# Recognition of YgiN by a nanobody

The target is the quinol monooxygenase YgiN from the bacterium Stackebrandtia, and the chain used here may represent one domain of the protein. Its binding site spans helices, strands and loops, offering hydrophobic side chains for packing alongside polar groups for hydrogen bonding.

Target sequence: MIIVHAEVRLLPEHRDAGLRLLRELAERTRSGDRGCLEYRYHVDVDDPLRLVCVEVWTDEAALREHLAAPHMNDPRSRFSEYTDGSEQVRVYRAEPVRPEAITG

The binder is a nanobody, a single antibody domain with three recognition loops, CDR1, CDR2 and CDR3. Its residues are numbered sequentially along the chain, without an antibody numbering scheme.

Starting binder: QVQLVESGGGLVQAGGSLRLSCAASGRTLSNYIVGWFRQAPGKEREFVAAILWSINFPYYADSVKGRFTISRDNAKNTVYLQMNSLKPEDTAVYYCAAVRNFLYINTKAENYKYWGQGTQVTVSS

The predicted pose of the binder on its target:
Amino acid sequence: MIIVHAEVRLLPEHRDAGLRLLRELAERTRSGDRGCLEYRYHVDVDDPLRLVCVEVWTDEAALREHLAAPHMNDPRSRFSEYTDGSEQVRVYRAEPVRPEAITG
Amino acid sequence: QVQLVESGGGLVQAGGSLRLSCAASGRTLSNYIVGWFRQAPGKEREFVAAILWSINFPYYADSVKGRFTISRDNAKNTVYLQMNSLKPEDTAVYYCAAVRNFLYINTKAENYKYWGQGTQVTVSS
Repeated sequence: MIIVHAEVRLLPEHRDAGLRLLRELAERTRSGDRGCLEYRYHVDVDDPLRLVCVEVWTDEAALREHLAAPHMNDPRSRFSEYTDGSEQVRVYRAEPVRPEAITG
Repeated sequence: QVQLVESGGGLVQAGGSLRLSCAASGRTLSNYIVGWFRQAPGKEREFVAAILWSINFPYYADSVKGRFTISRDNAKNTVYLQMNSLKPEDTAVYYCAAVRNFLYINTKAENYKYWGQGTQVTVSS
């Protein structure tokens, strides 16, 4: 199982356009990308321009297919113009653990 | 803001190998896709390979898959293209290109903002 945290910060003057792009991207990903278990944007409670996408993929192959998909490779995308350049991506190999296995 | 300088081109026999280098300066590439395009005489630039820098994720055109390997060196701010099993049809000017985009693999030349000067690769039969 692969977990991804993709963090972006939108420029104030491009917030609405950025949100529309991110919403459309998430909808396409959830509806069409093999092995997508979760793909959801969350707004930072302390910064309404900062978002993190929490992604869960069944395996690395699913993530590779997602990154190569047409909706991820749109030549007309202006997304980089809508952000302040502070984007970060973190990727983890993970296995689900029952909470009671940790707490005892 | 990003300057790219290619090196490593040359003349090689079919079946041989070359390694291209692309040294970047001006900015760190953490939010960039860095890729290689090539242009043969009389043809349009075609995508060869790209790497999503932040997660070290490579992507290849079908025509080079299994023969070429793209890699990066964070310390040197440099991208490499290892080309093995070269064929005469690989003959082209190879260009390094970069664009700020950490979410997508971008295979279209018109979407890349920064370009190197190109390095010639010639594969003789």

None of these binders has been made or assayed, and all structures and binding effects are computed predictions. Each mutant is built on the running best, initially the starting binder, and compared with it. Replacements always refer to the binder.

## CDR2 and CDR3 along the target's helices

The p.Arg100Tyr substitution is predicted to reduce affinity for the target. In the starting binder, Arg100 of CDR3 hydrogen-bonds to the backbone of target Ser80 and Thr83, and to the Thr83 side chain. With tyrosine, the complex has no reliable modelled arrangement. Arginine's flexible arm carries several hydrogen-bond donors, and a rigid phenol apparently cannot take over their work in this version of the loop.

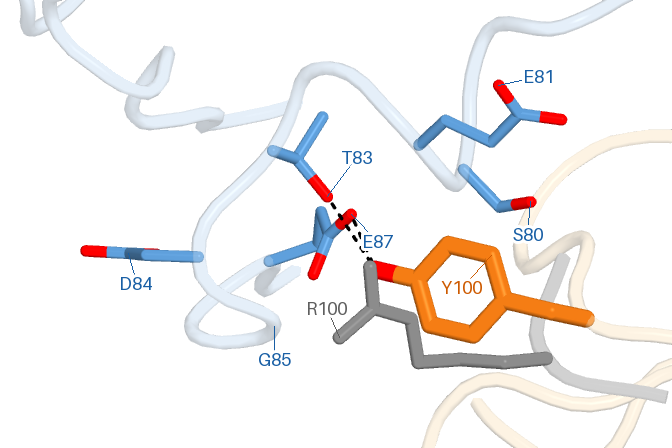
The p.Arg100Tyr replacement near target Ser80, Thr83 and Glu87, with the old side chain in gray, the new one in orange and target residues in blue. Here and below, any dashes link polar atoms that lie close in one sampled model; only those that persist from model to model count as bonds in the text.

The p.Tyr59Asn mutant is classified as affinity-neutral in the prediction. Tyr59 of CDR2 rests against target Ala68, whereas the shorter asparagine makes no lasting contact. Elsewhere, binder Ile55 leaves target Val91, the backbone of binder Arg100 bonds to target Ser80, and binder Tyr104 meets target Ser77. The packing on Ala68 seems either minor or easily offset. With no gain, the running best keeps Tyr59.

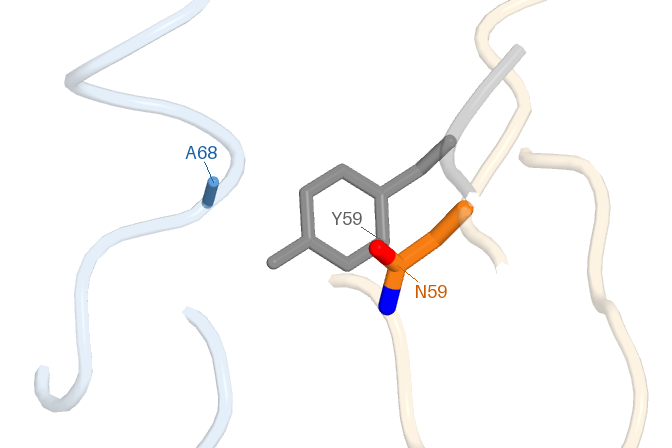
The p.Tyr59Asn replacement beside target Ala68.

The p.Phe57Met variant shows poorer predicted binding. Phe57, also in CDR2, lies against the helical residues Arg64 and Leu67 of the target, and the methionine mutant cannot be placed with confidence. Methionine remains hydrophobic but trades a flat, rigid ring for a flexible chain, which suggests that shape matters on this surface.

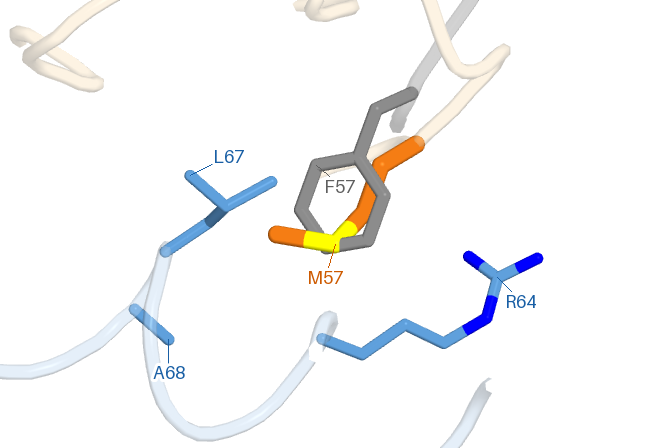
The p.Phe57Met replacement with target Arg64, Leu67 and Ala68.

For p.Leu103Val, the prediction is a binder likely looser than the running best. Leu103 of CDR3 packs against target Phe79, while the valine mutant has no dependable binding geometry. Valine is a carbon shorter and branches next to the backbone, so it may fail to reach the aromatic ring or may constrain the loop differently.

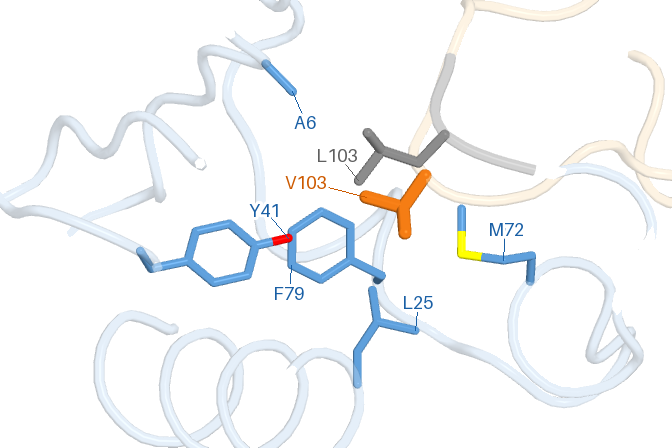
The p.Leu103Val replacement among target Leu25, Tyr41, Met72 and Phe79.

The binder bearing p.Phe57Gln is expected to stick to the target worse than the running best. The ring that covers target Arg64 and Leu67 gives way to a polar amide, and the position of the binder becomes uncertain. Glutamine could in principle accept a hydrogen bond from arginine, but it offers little nonpolar surface to a leucine.

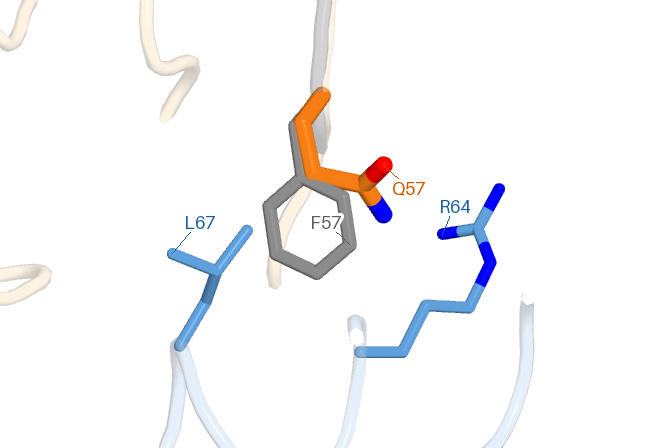
The p.Phe57Gln variant laid onto the earlier design's pose, with target Arg64 and Leu67.

The p.Phe57Trp substitution reduces computed affinity for the target. Tryptophan preserves aromatic character, yet no convincing complex emerges to replace the one with phenylalanine on target Arg64 and Leu67. The indole may be too large. Since flexible, polar and bulkier side chains all fare worse, this patch appears to select for the size and shape of a phenyl ring. The starting binder remains the running best.

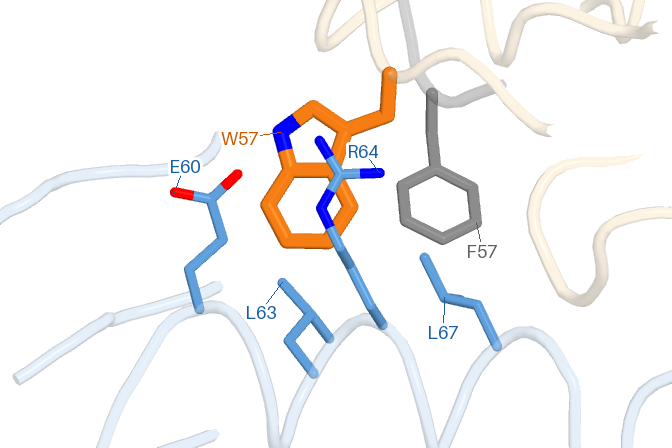
The p.Phe57Trp replacement near target Glu60, Leu63, Arg64 and Leu67.

## CDR3 beside Met72 and Asn73

The prediction classes the p.Asn106Asp mutant as affinity-enhancing. Asn106 of CDR3 uses its backbone to hydrogen-bond to target Asn73, whereas Asp106 only grazes Asn73 and Ser77. Binder Phe102, meanwhile, gains packing against target Phe79. Aspartate is nearly the same shape as asparagine but negatively charged, and its own contacts do not explain the gain. A small shift of the loop that seats Phe102 better is one possibility. This mutant becomes the running best.

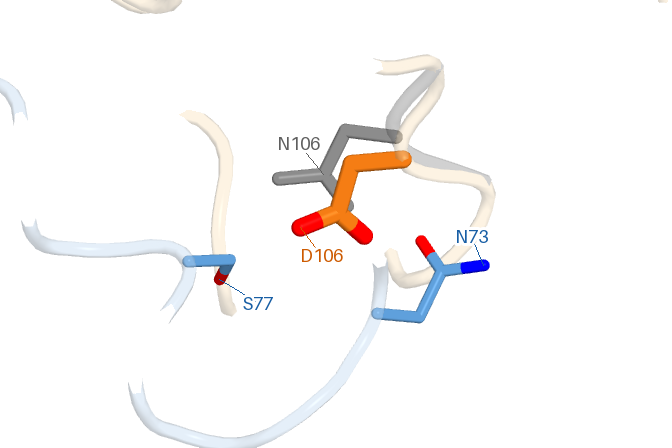
The p.Asn106Asp replacement with target Asn73 and Ser77.

The p.Tyr104Ala variant shows better binding in the model. In the running best, Tyr104 of CDR3 packs against target Leu67 and Met72. Alanine keeps these partners with only a methyl group, and binder Asp106 now settles against target Asn73. The ring is evidently dispensable, and removing it may let the loop lie closer to the surface. A large side chain is not automatically the better one for a hydrophobic patch. Ala104 joins Asp106 in the running best.

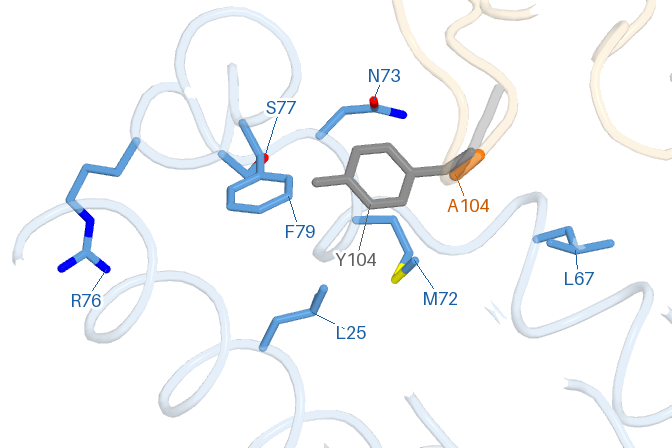
The p.Tyr104Ala replacement among target Leu25, Leu67, Met72, Asn73 and Phe79.

## The target's edge from Glu87 to Val91

With p.Ser54Asp, the binder is predicted to be looser than the running best. Ser54 of CDR2 packs against target Val89, but aspartate loses this contact and merely brushes target Glu87. Binder Ile55 also lets go of target Val91, although binder Leu103 picks up target Leu25. A carboxylate is probably ill suited to a place between a hydrophobic valine and another acid. Ser54 is retained.

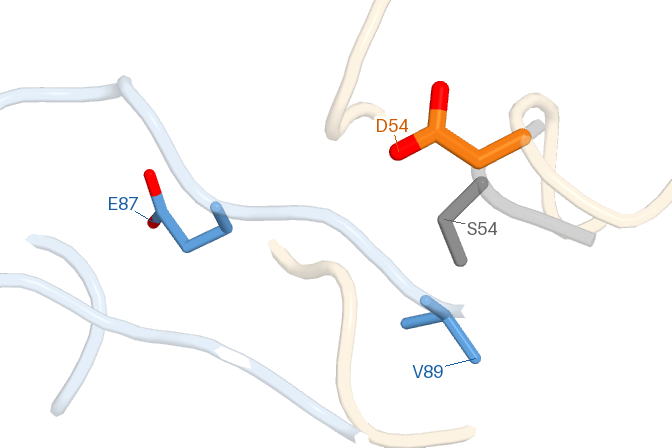
The p.Ser54Asp replacement with target Glu87 and Val89.

The binder bearing p.Asn31Asp is modelled as holding the target less well than the running best. Asn31 of CDR1 hydrogen-bonds to the backbone of target Gly85 and packs against Glu87. Aspartate lacks the amide donor and puts a negative charge close to that glutamate, and the contact between binder Ile55 and target Val91 is again lost. Charge repulsion is a likely cause, so Asn31 stays. The same chemical exchange that helps at position 106 thus hurts in different surroundings.

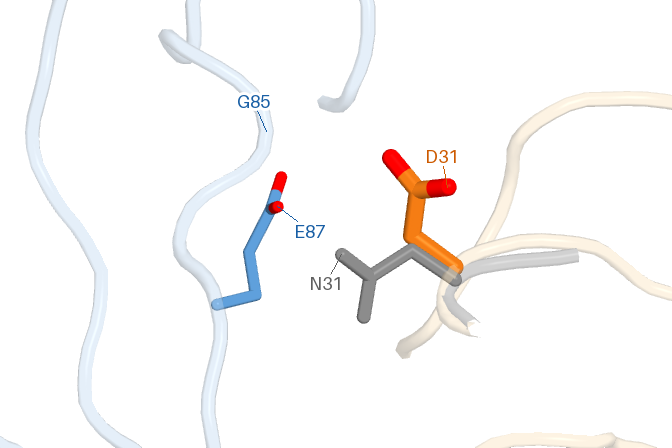
The p.Asn31Asp replacement with target Gly85 and Glu87.

Together, the p.Ile55Thr, p.Phe102Val and p.Ile105Leu substitutions are predicted to reduce affinity greatly. In CDR2, Ile55 spans target Leu67, Val89 and Val91, while threonine reaches only Val89. In CDR3, Phe102 touches target Val8, Phe79, Glu87 and Val89, while valine gives up Val8 and Phe79. Leu105 preserves the main-chain hydrogen bond that Ile105 makes with target Leu67, but loses the backbone bond to Asn73.

New packing of binder Leu52 on target Leu67, and of binder Arg100 on target Gly85, does not compensate. The loss of hydrophobic coverage is a plausible cause, though the blame cannot be assigned to any one replacement. None is carried forward.

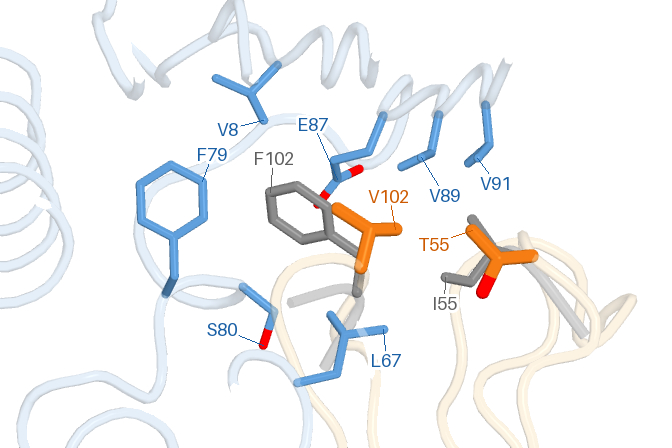
The p.Phe102Val and p.Ile55Thr replacements among target Val8, Leu67, Phe79, Glu87, Val89 and Val91.

## CDR3 from Asn73 across to Glu87

The mutant combining p.Ile33Thr, p.Val99Lys and p.Arg100Tyr is classified as strongly affinity-enhancing in the prediction. Position 33, in CDR1, has no steady contact with the target before or after. Val99 of CDR3 has none either, but Lys99 reaches out to hydrogen-bond with target Asn73. Arg100 gives up its hydrogen bonds to target Ser80 and Thr83 and its salt bridge to Glu87. In its place, Tyr100 maintains the packing on Ser80 and hydrogen-bonds to Glu87.

The neighbours adjust too. Binder Asn31 gains a hydrogen bond to target Glu87, binder Asn101 bonds to the backbone of target Met72, and binder Leu103 packs on Met72, while binder Phe102 loses target Val8. The gain may come from this reorganized network, but it belongs to the replacements as a set. Because p.Arg100Tyr alone is unfavorable in the starting binder, its value appears to depend on the surrounding sequence. All three replacements enter the running best.

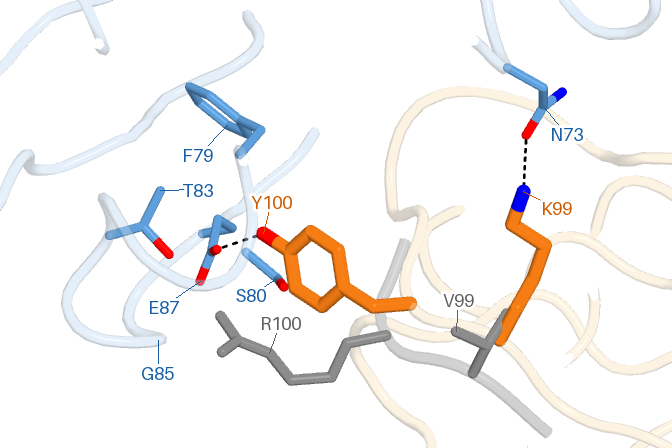
The p.Arg100Tyr and p.Val99Lys replacements with target Asn73, Ser80, Thr83 and Glu87.

The p.Ala104Phe variant shows far poorer predicted binding. Ala104 sits against target Leu67 and Met72, and with phenylalanine there the model no longer settles on a trustworthy complex. This agrees with the earlier gain from removing tyrosine. Space at this position seems limited, perhaps more so now that adjacent CDR3 residues also engage Met72.

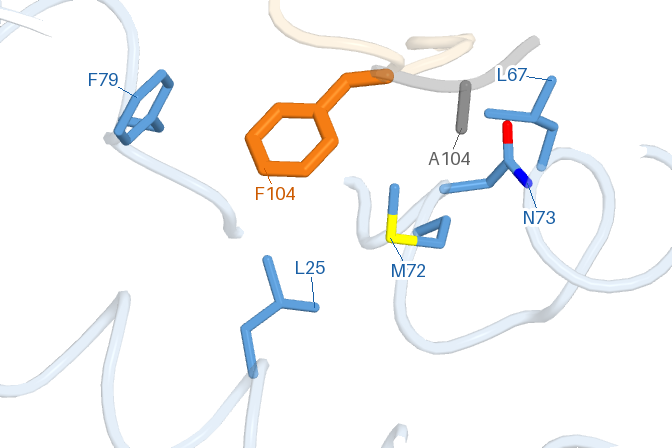
The p.Ala104Phe replacement among target Leu25, Leu67, Met72 and Phe79.

For p.Tyr100Ala, the computed outcome is a binder likely far looser than the running best. Alanine removes both the ring that lies on target Ser80 and the hydroxyl available to Glu87, and the binding mode becomes uncertain. This single replacement indicates that Tyr100 matters in the present loop, although it cannot separate packing from hydrogen bonding.

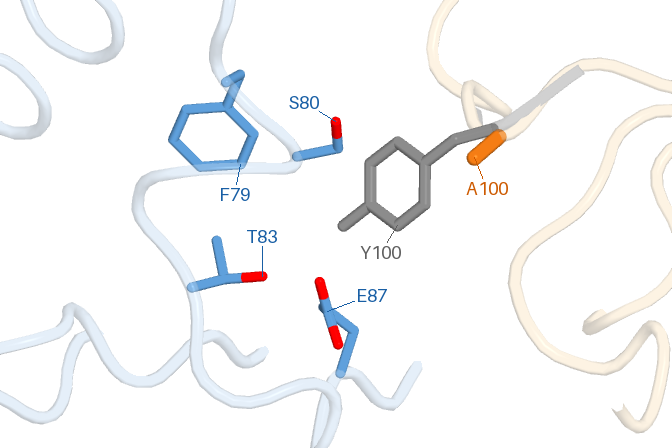
The p.Tyr100Ala variant laid onto the earlier design's pose, with target Phe79, Ser80, Thr83 and Glu87.

The binder bearing p.Asn101Leu is expected to stick far worse than the running best. Asn101 of CDR3 hydrogen-bonds to target Asn73 and to the backbone of Met72, and the leucine mutant finds no well-defined seat. Leucine is of similar size but has no side-chain donor or acceptor, so it would probably cover these polar groups without satisfying them.

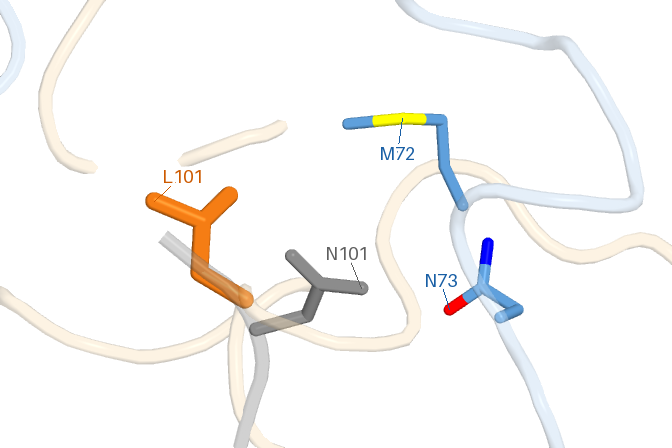
The p.Asn101Leu variant laid onto the earlier design's pose, with target Met72 and Asn73.

The p.Asn111Lys substitution is predicted to lower affinity sharply. Asn111, late in CDR3, only skims target Asn73 and Pro75, yet the lysine mutant yields no reliable complex. Such light contacts do not account for so large an effect. A long, positive side chain might crowd the target loop or disturb the conformation of CDR3 itself.

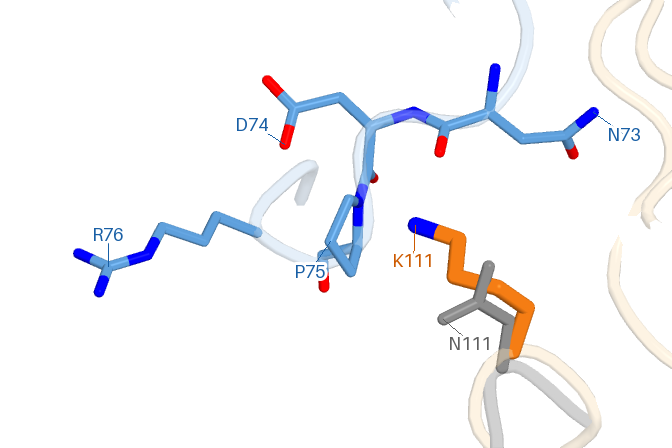
The p.Asn111Lys variant laid onto the earlier design's pose, with target Asn73, Asp74, Pro75 and Arg76.

The p.Asp106Pro mutant falls in the strongly affinity-reducing class of predictions. Asp106 packs against target Asn73, and with proline the binder cannot be confidently positioned. Proline removes the backbone NH and restricts the main chain, which asparagine and aspartate both leave free. It may thereby distort neighbouring Ile105, whose backbone bonds to target Leu67 and Asn73.

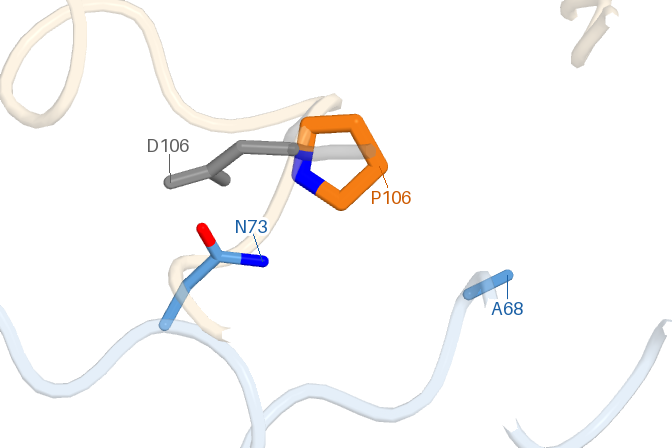
The p.Asp106Pro variant laid onto the earlier design's pose, with target Ala68 and Asn73.

The p.Tyr100Leu variant shows much weaker binding in the model. Leucine restores some of the bulk that alanine lacks, but no credible complex replaces the one with tyrosine on target Ser80 and Glu87. Hydrophobic volume alone seems insufficient. Arginine and tyrosine, each workable in its own setting, share a long reach and a hydrogen-bond donor at the tip.

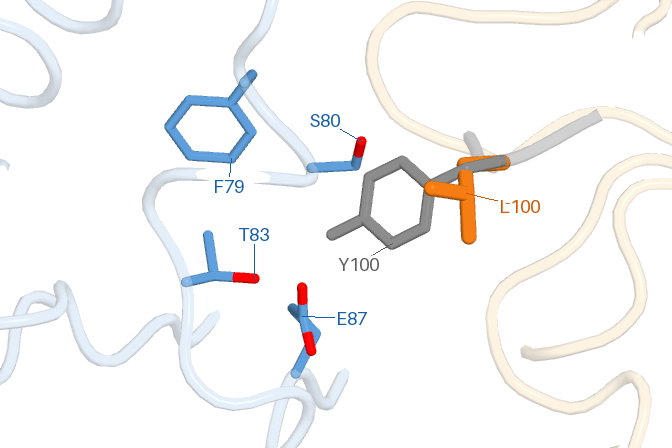
The p.Tyr100Leu variant laid onto the earlier design's pose, with target Phe79, Ser80, Thr83 and Glu87.

With p.Lys99Ile, p.Tyr100Glu and p.Ile105Leu combined, the binder is predicted to be far looser than the running best. Beforehand, Lys99 bonds to target Asn73, Tyr100 engages Ser80 and Glu87, and Ile105 packs on Ala68 while its backbone bonds to Leu67 and Asn73. The mutant's placement is too uncertain to assign new contacts. Isoleucine at 99 lacks lysine's donor, and glutamate at 100 would bring an acid toward Glu87, but neither effect is isolated. Leu105 appears only in combinations, so its own effect remains unknown. The running best is unchanged.

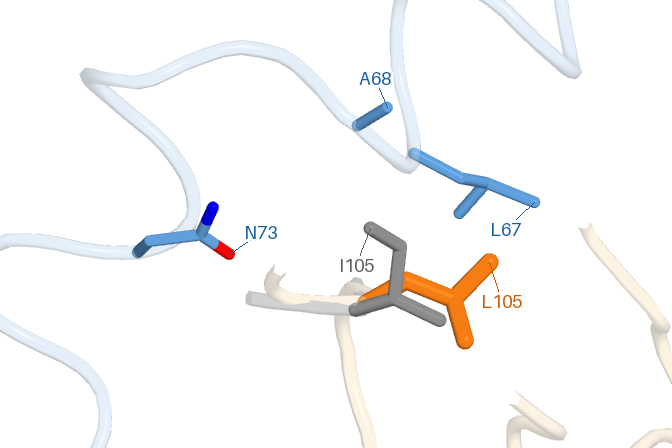
The p.Ile105Leu replacement with target Leu67, Ala68 and Asn73.

## The interface as a whole

The best design overall carries p.Ile33Thr, p.Val99Lys, p.Arg100Tyr, p.Tyr104Ala and p.Asn106Asp. It is predicted to bind far better than the starting binder, and its interface is modelled with confidence.

Final binder: QVQLVESGGGLVQAGGSLRLSCAASGRTLSNYTVGWFRQAPGKEREFVAAILWSINFPYYADSVKGRFTISRDNAKNTVYLQMNSLKPEDTAVYYCAAKYNFLAIDTKAENYKYWGQGTQVTVSS

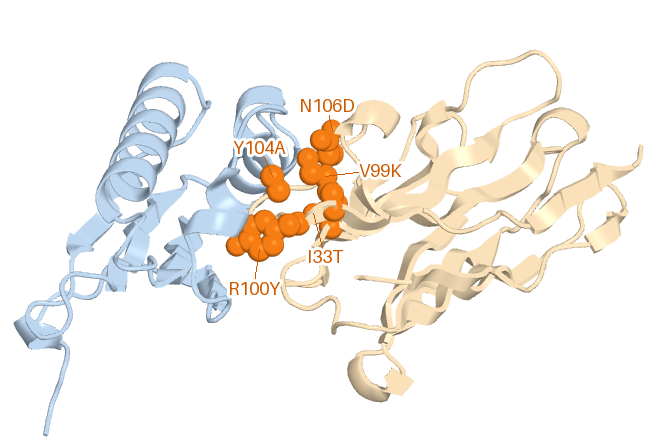
The whole final complex, with the target in pale blue, the binder in pale orange and the side chains that differ from the start as orange spheres.

The predictions favor a binder whose CDR3 combines hydrophobic packing with well-placed polar groups. Phe102 covers target Phe79, Glu87 and Val89, Leu103 lies on Met72, and a small Ala104 fits against Leu67 and Met72. Around target Asn73, the preferred arrangement has hydrogen bonds from Lys99, Asn101 and the backbone of Ile105, with Asp106 packed alongside. Target Glu87 is best met by donors, namely Asn31 and Tyr100, the latter in the company of Thr33, Lys99 and the other retained replacements. In CDR2, the models favor a phenyl ring at 57 against target Arg64 and Leu67, and a small, neutral Ser54 beside Val89. Ile55 extends the hydrophobic contact to Val91, while Tyr59 appears less important.

The predictions disfavor acids near target Glu87, aromatic bulk at binder position 104, and nonpolar side chains in place of Tyr100 or Asn101. They also argue against shortening Leu103, altering the ring of Phe57, and introducing proline at 106 or lysine at 111.